Engineer: The surface this antibody Fv covers is a patch of strands, loops and helix edges on a LysR substrate-binding domain-containing protein from Actinomycetes.

The target sequence, possibly a single domain, is: MRIGSYPSATRAIIPTALAALAREHPMLEARVLDVDPVGVAAALRAGELDLALVHEYDFVPTERQPGLTGEELFTEPMYLAARTPSSLTDHGTSPWIMAPPGRLCRTMAMRACQAAGFTPHVRHEVDDFATVLALVALGQGVALIPHLGATAPPPGLSLTRLPMSRRTRTVHRAGAADHPAVTAVTAALRMASPPELL

The starting Fv is: VH: QVQLVQSGAEVKKPGSSVKVSCKASGYTFRNYILHWVRQAPGQGLEWMGEILPTIRAIDYNQRFKGRVTITADESTSTAYMELSSLRSEDTAVYYCARHLKLRGGVMAIWGQGTLVTVSS VL: DIVMTQTPLSLSVTPGQPASISCRSSQSLLKFSGKNALHWYLQKPGQSPQLLIYEASNRASGVPDRFSGSGSGTDFTLKISRVEAEDVGVYYCMQGYLLPLTFGQGTKLEIK

Here is the predicted structure of the unmutated complex.
Amino acid sequence: MRIGSYPSATRAIIPTALAALAREHPMLEARVLDVDPVGVAAALRAGELDLALVHEYDFVPTERQPGLTGEELFTEPMYLAARTPSSLTDHGTSPWIMAPPGRLCRTMAMRACQAAGFTPHVRHEVDDFATVLALVALGQGVALIPHLGATAPPPGLSLTRLPMSRRTRTVHRAGAADHPAVTAVTAALRMASPPELL
Amino acid sequence: QVQLVQSGAEVKKPGSSVKVSCKASGYTFRNYILHWVRQAPGQGLEWMGEILPTIRAIDYNQRFKGRVTITADESTSTAYMELSSLRSEDTAVYYCARHLKLRGGVMAIWGQGTLVTVSS
Amino acid sequence: DIVMTQTPLSLSVTPGQPASISCRSSQSLLKFSGKNALHWYLQKPGQSPQLLIYEASNRASGVPDRFSGSGSGTDFTLKISRVEAEDVGVYYCMQGYLLPLTFGQGTKLEIK
Repeated sequence: MRIGSYPSATRAIIPTALAALAREHPMLEARVLDVDPVGVAAALRAGELDLALVHEYDFVPTERQPGLTGEELFTEPMYLAARTPSSLTDHGTSPWIMAPPGRLCRTMAMRACQAAGFTPHVRHEVDDFATVLALVALGQGVALIPHLGATAPPPGLSLTRLPMSRRTRTVHRAGAADHPAVTAVTAALRMASPPELL
Repeated sequence: QVQLVQSGAEVKKPGSSVKVSCKASGYTFRNYILHWVRQAPGQGLEWMGEILPTIRAIDYNQRFKGRVTITADESTSTAYMELSSLRSEDTAVYYCARHLKLRGGVMAIWGQGTLVTVSS
Repeated sequence: DIVMTQTPLSLSVTPGQPASISCRSSQSLLKFSGKNALHWYLQKPGQSPQLLIYEASNRASGVPDRFSGSGSGTDFTLKISRVEAEDVGVYYCMQGYLLPLTFGQGTKLEIK
């Protein structure tokens, strides 16, 4: 059973889900692969994955994929990470820390800034939320971070809750919806989802 | 069962400080937003701030900037709100309230309230 | 800050009659998800506030079905189909969209 996951879910959800599967379905061999959500649909259709976790950001809606289906697991708020409490509009001229172009979180951050009335100056391109938070704490800029990306934050920064959200759901081939392995893994992922986000 | 139990009523002099406690039970304390809301006698509800201990996210209403400190002690599952430089206008019932979910700002579970009276 | 305006501020109702309370926000509360960050609370005399309606139209657990919420964007309504004596108190709308969270002024409902 090949399970695609994105980094913050792999850190926060996958270990608990695997432990539950080992207890309740010991004959099921689960293999976890880090897969960028952008590539998940192709990997599922090619049979390279059986099930995946994907996320969707506000401002960056995901198109429905024919022949693929899944279930919502949870929704999480986005935060503005800065040295001091502030709003998005306070940072029109601030340096920004964002993922490289082509990542959903980069597109979301750019569109959120544009909706707030400015085009951000991207100073650092970093694809790891723990590293982003360390840079914010050192005064290198500001960033948008999902709840799961902000667990165990370093001292010396402020996280201001924003009205924007990131949603997580499962995705699998529609013909596999009743397969016992898909059902078992989905149940384990739901049990492992942070209860405060349900 | 989720419960929020607050400290008892207090009488304070102008210029002093008050620290109200809110003891939580029945849920994983660090994973939920806890809000502080006050209500002056005969008045409406006023949001003071919030804390999410998991990521140390603390936000204050700018109206109280510099006078309110919100903290949490995870080992005792207790949140605190401290209001300094008290004035007679700070006479109110102070509530803590837990978020229903992290999204939407929904305050579903409320403490019993703590009356703070500031008189000269 | 988002300003929440309730009307009426006071309401006197004969038991069994309907009641309607309006809430208007100074900006849209409609989230990208399609949900409205608008919530209704009842504070009965001598009690803490209690959640009635969340996200404009969802009844909280244990709330009777005579309570309903509607609206989207900037205009919202709480309706009570048949007012009962236990419905006495002050009703507040609150926006959960943007910090600082803000409440309407309250609507005092009394039995005539």

Analyst: That patch mixes prolines and aromatic rings with charged side chains. Every structure and outcome here is computed, so better and worse reflect predictions and not measured affinities. Numbering is sequential along each chain. Binder residues are marked heavy or light, and the rest are the target's. The starting design is the current lead.

Engineer: True or false: with light p.Tyr97Phe, the Fv is predicted to bind less well than the current lead.

Analyst: True, predicted binding is weaker. Light Tyr97, in CDR-L3, rests against target Pro163. Phenylalanine keeps the ring and drops the hydroxyl, which suggests the hydroxyl matters, but the mutant cannot be placed reliably enough to show why.

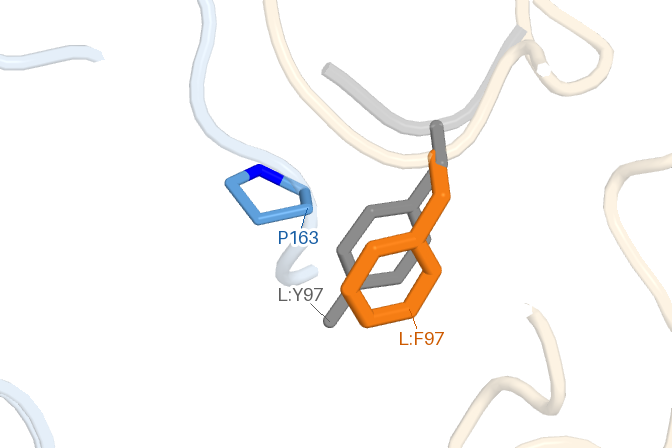
Light p.Tyr97Phe beside target Pro163, with the old side chain gray, the new one orange and the target blue. The close-ups each come from a single predicted structure, whose polar contacts are dashed; only those that persist from model to model count as bonds in the text.

Engineer: Heavy p.His99Ile: keep or toss?

Analyst: Toss; modelled binding worsens. Heavy His99, in CDR-H3, only grazes target Arg161. A branched hydrocarbon may support the loop differently from a polar ring, though the mutant's position on the target is uncertain.

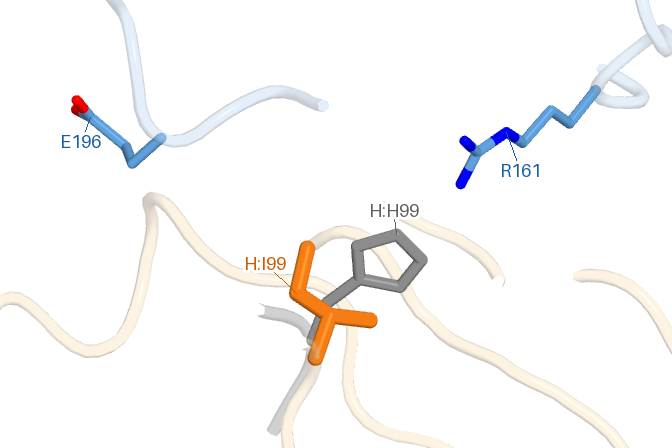
Heavy p.His99Ile with target Arg161 and Glu196.

Engineer: Is light p.Gly96Ala predicted to be the better binder?

Analyst: No, predicted worse. Light Gly96, in CDR-L3, has no lasting target contact, and the mutant has no dependable pose, so contacts don't explain this. The loop may need glycine's backbone freedom.

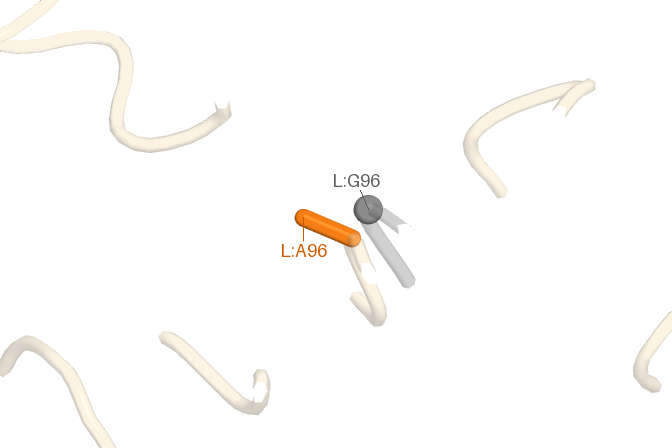
Light p.Gly96Ala, with no target residue near enough to draw.

Engineer: True or false: heavy p.Asn31Asp lowers predicted binding.

Analyst: True, it does. Heavy Asn31, in CDR-H1, lies against target Glu196. Aspartate would put a negative charge beside another, so repulsion is plausible, although the new contacts are unresolved.

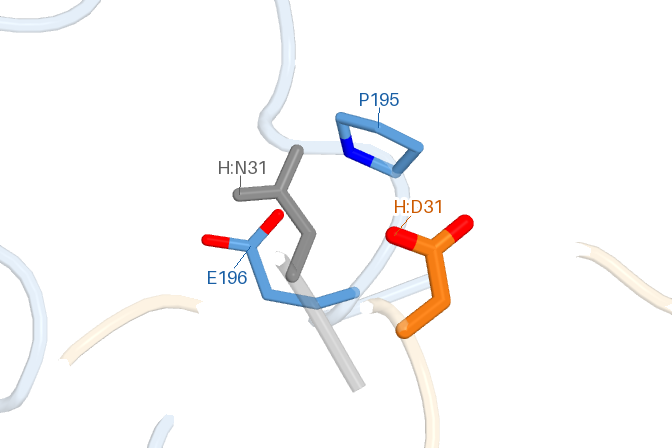
Heavy p.Asn31Asp with target Pro195 and Glu196.

Engineer: Keep or toss heavy p.Thr54His?

Analyst: Toss; expected binding drops. Heavy Thr54, in CDR-H2, makes no consistent contact with the target. The larger histidine might crowd its surroundings, but without a trustworthy pose that is a guess.

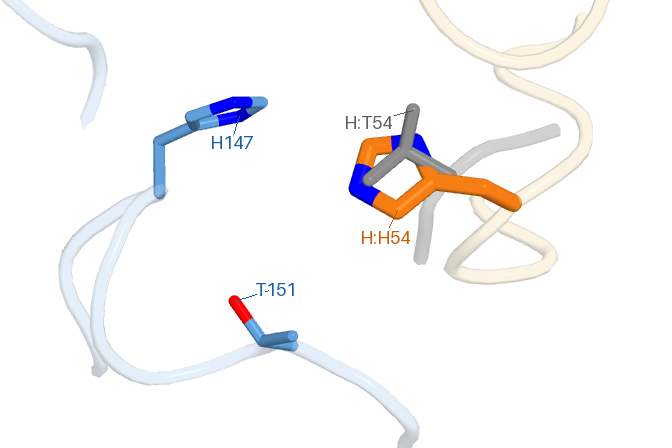
Heavy p.Thr54His with target His147 and Thr151.

Engineer: Does light p.Tyr97Leu give a better predicted binder?

Analyst: No, a worse one. Leucine removes the flat ring that meets target Pro163, and no clear binding arrangement emerges. As phenylalanine also falls short, hydrophobicity alone seems insufficient here.

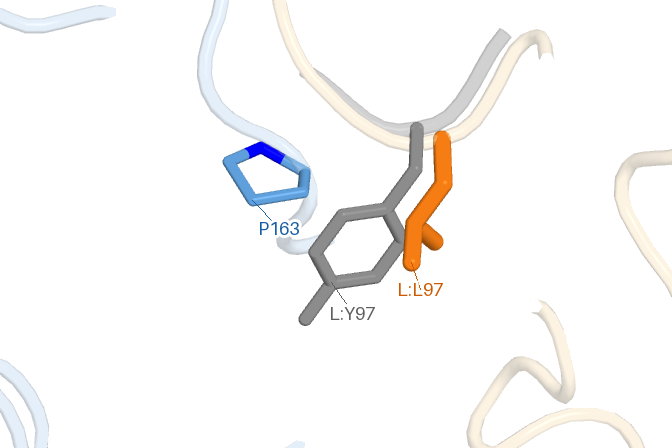
Light p.Tyr97Leu with target Pro163.

Engineer: True or false: heavy p.Ile55Trp is expected to weaken binding.

Analyst: True, the prediction is weaker. Heavy Ile55, in CDR-H2, nestles among target Tyr79, Ala150, Thr151 and Leu159. Tryptophan is probably too bulky for that largely nonpolar niche, though where the mutant sits is unclear.

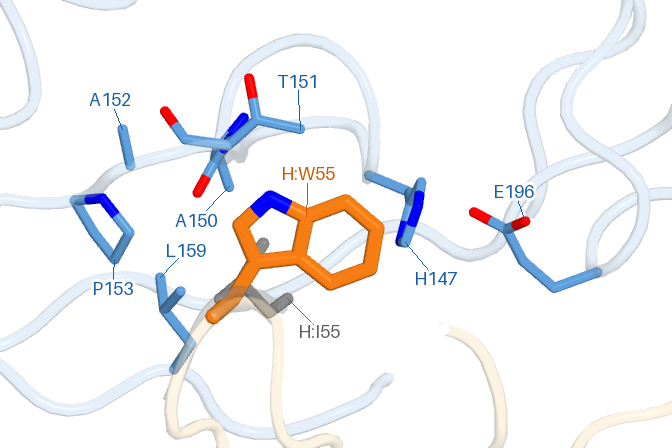
Heavy p.Ile55Trp laid onto the current lead's pose, with target His147, Ala150, Thr151, Leu159 and neighbours.

Engineer: Light p.Gly96Tyr: keep or toss?

Analyst: Toss; computed binding worsens. There is no steady glycine contact to lose and no reliable mutant pose to inspect. With small and large replacements both faring worse, I infer a need for glycine's flexibility or its lack of a side chain.

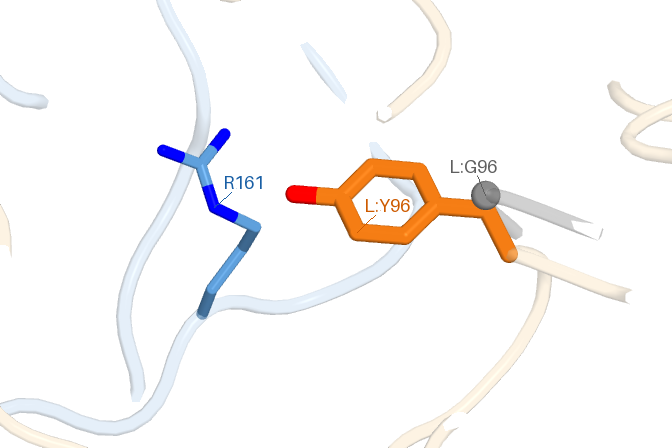
Light p.Gly96Tyr with target Arg161.

Engineer: Is heavy p.Gly105Asn predicted to bind better?

Analyst: No, predicted worse. Heavy Gly105, in CDR-H3, just brushes target Arg161. An added side chain could crowd that arginine or strain the loop; the modelled complex is too uncertain to say.

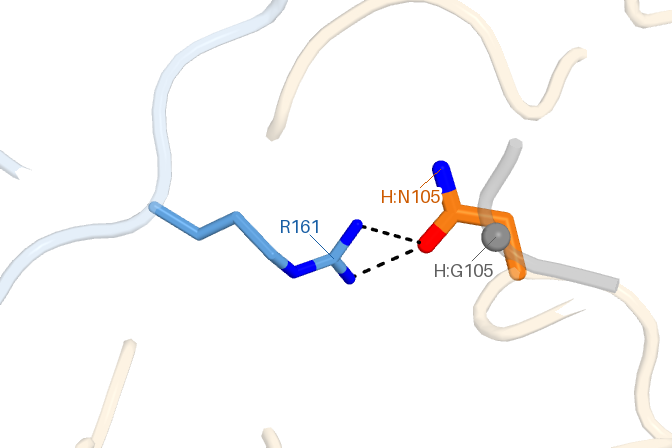
Heavy p.Gly105Asn with target Arg161.

Engineer: True or false: heavy p.Asp59Arg falls below the current lead in predicted binding.

Analyst: True, it ranks lower. Heavy Asp59, in CDR-H2, sits against target Thr160. The mutant's contacts can't be trusted, but a long, positive side chain may be unwelcome so near target Arg161.

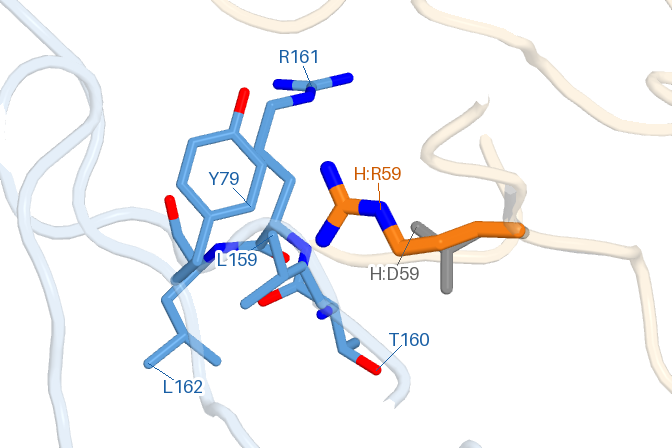
Heavy p.Asp59Arg laid onto the current lead's pose, with target Tyr79, Leu159, Thr160, Arg161 and Leu162.

Engineer: Keep or toss heavy p.Leu52Ser?

Analyst: Toss; predicted binding declines. Heavy Leu52, in CDR-H2, lightly touches target Tyr79 and His147. Small, polar serine would give those rings less nonpolar cover, although this mutant finds no convincing placement.

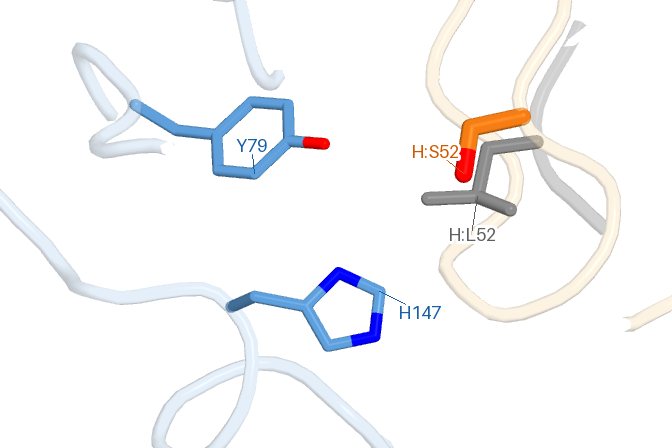
Heavy p.Leu52Ser with target Tyr79 and His147.

Engineer: Is light p.Phe32Ile expected to be the better binder?

Analyst: No, it is expected to be worse. Light Phe32, in CDR-L1, leans on target Asp58 and Phe59. Isoleucine may miss the broad contact an aromatic ring offers, but its own contacts remain undetermined.

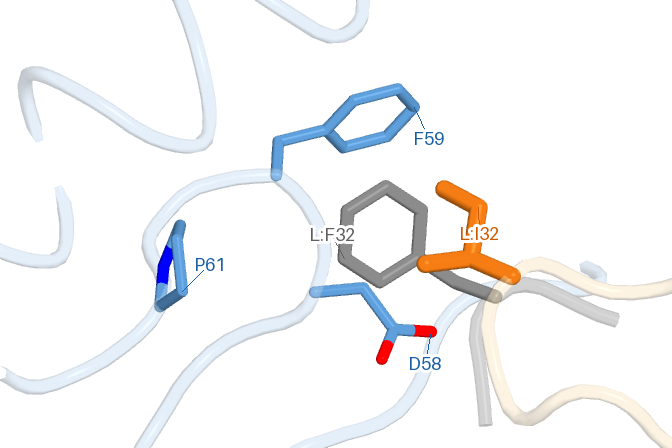
Light p.Phe32Ile with target Asp58, Phe59 and Pro61.

Engineer: True or false: light p.Lys31Asp lowers predicted binding.

Analyst: False; predicted binding is far better, and this becomes the current lead. Light Lys31, in CDR-L1, only skims target Pro163, and aspartate makes no steady contact, so local contacts don't explain the gain. Elsewhere, heavy Leu102 gains a backbone-to-backbone hydrogen bond with target Glu196. The charge reversal may also suit a surface bearing Arg161 and Arg167.

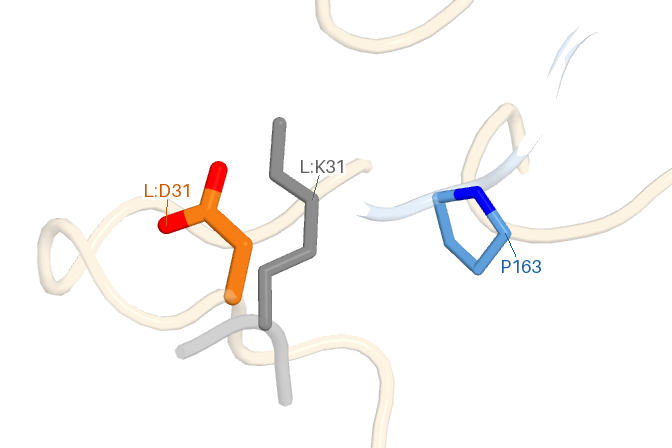
Light p.Lys31Asp with target Pro163.

Engineer: Light p.Ser33Glu on top of that: keep or toss?

Analyst: Keep; modelled binding improves, and the edit joins the current lead. Light Ser33, in CDR-L1, scarcely reaches target Arg167. The longer, negative glutamate forms a salt bridge with it and a hydrogen bond to Thr75, which probably explains the gain.

The heavy chain's contacts shift too. Heavy Asn31 picks up Pro195, heavy Thr54 meets Glu196, and heavy Ile55 reaches His147. Meanwhile heavy Tyr32 leaves Glu196, and heavy Ile55 and heavy Ala57 both lose Leu159.

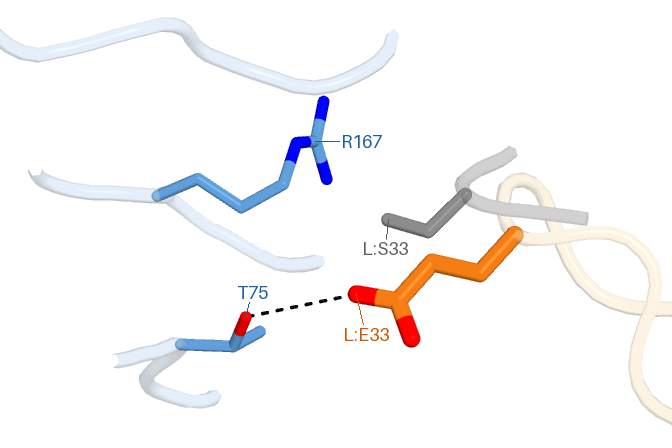
Light p.Ser33Glu with target Thr75 and Arg167.

Engineer: Is heavy p.Lys101Gly predicted to be the better binder?

Analyst: Yes, predicted better, so it is carried forward too. Heavy Lys101, in CDR-H3, touches target Leu198 in the starting design but has no stable contact in the lead it is edited from. Glycine merely grazes Glu196.

Around it, heavy Leu102 gains contact with His147, heavy Tyr32 returns to Glu196 and heavy Ile55 regains Leu159, while heavy Asn31 loses Pro195 and heavy Thr54 loses Glu196. Removing a long, unengaged side chain may let its neighbours settle.

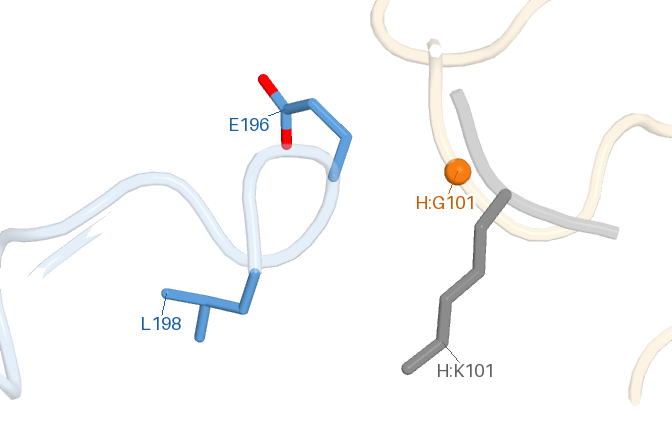
Heavy p.Lys101Gly with target Glu196 and Leu198.

Engineer: True or false: light p.Tyr97Leu, now made in the current lead, weakens predicted binding.

Analyst: True, and by a large margin. Light Tyr97 presses against target Pro163, whereas leucine hardly reaches it. Aromatic faces pair well with proline rings, so that loss probably contributes, though the phenylalanine mutant suggests a ring alone is not enough.

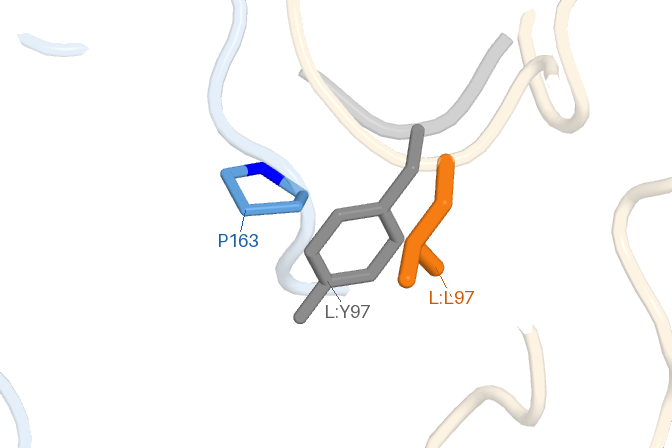
Light p.Tyr97Leu with target Pro163.

Engineer: Heavy p.Leu52Asn: keep or toss?

Analyst: Toss; computed binding worsens. Leucine's glancing contacts with target Tyr79 and His147 give way to a hydrogen bond to Tyr79. Heavy Thr54 gains contact with His147, and heavy Tyr32 loses Glu196. Since serine also does worse, this position seems to prefer a nonpolar side chain, and the new bond may not repay the cost of taking an amide out of water.

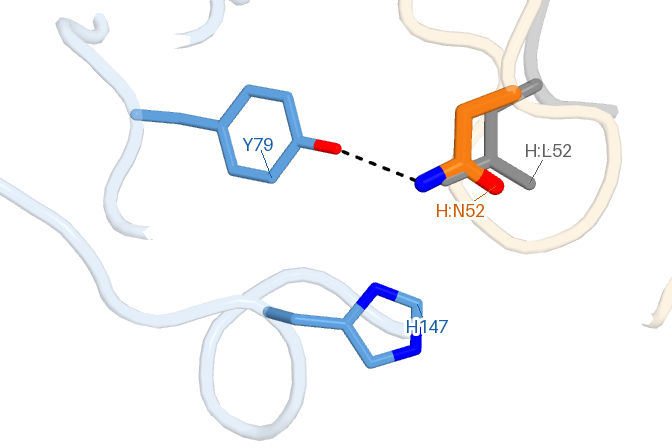
Heavy p.Leu52Asn with target Tyr79 and His147.

Engineer: Which design ranks best overall?

Analyst: The one with light p.Lys31Asp + light p.Ser33Glu + heavy p.Lys101Gly. It is predicted to bind far better than the start, with a confidently modelled interface.

Its sequence is: VH: QVQLVQSGAEVKKPGSSVKVSCKASGYTFRNYILHWVRQAPGQGLEWMGEILPTIRAIDYNQRFKGRVTITADESTSTAYMELSSLRSEDTAVYYCARHLGLRGGVMAIWGQGTLVTVSS VL: DIVMTQTPLSLSVTPGQPASISCRSSQSLLDFEGKNALHWYLQKPGQSPQLLIYEASNRASGVPDRFSGSGSGTDFTLKISRVEAEDVGVYYCMQGYLLPLTFGQGTKLEIK

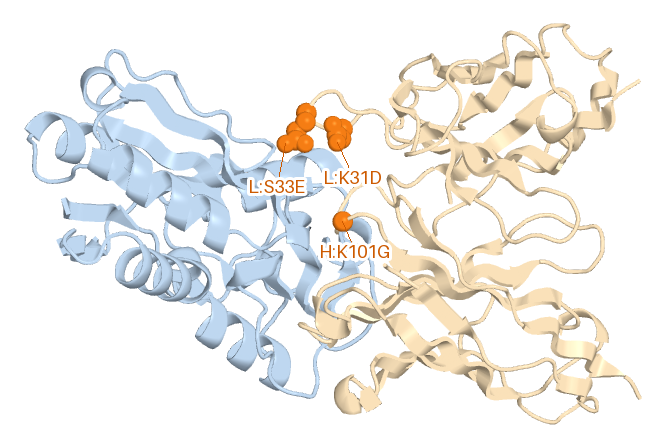
The whole final complex, with the target pale blue, the binder pale orange and the side chains that differ from the start as orange spheres.

Engineer: So what does this target want from a binder?

Analyst: The predictions favor aliphatic side chains at the main heavy-chain contacts: heavy Ile55 among target Tyr79, His147, Ala150, Thr151 and Leu159, and heavy Leu102 against Pro77, His147, Glu196 and Leu197. Target Arg161 takes a salt bridge from heavy Glu50, flanked by heavy Ile33 and light Leu99, while heavy Arg56 hydrogen-bonds to the backbone of Pro153. Of these binder positions, only heavy Ile55 is tested by an edit.

On the light chain, they favor aromatics, with light Phe32 on Asp58 and Phe59 and light Tyr97 on Pro163. They also favor acidic residues at light positions 31 and 33, although light Glu33 only rests against Arg167 in the final model, so its salt bridge may not persist. Glycine is preferred at light 96, heavy 101 and heavy 105, and histidine over isoleucine at heavy 99.

They disfavor extra bulk at heavy 54 and 55, small polar replacements for heavy Leu52, a negative charge at heavy 31 beside Glu196, and arginine at heavy 59 near Arg161. Most of those cautions come from mutants with uncertain poses, so the rankings are firmer than the explanations.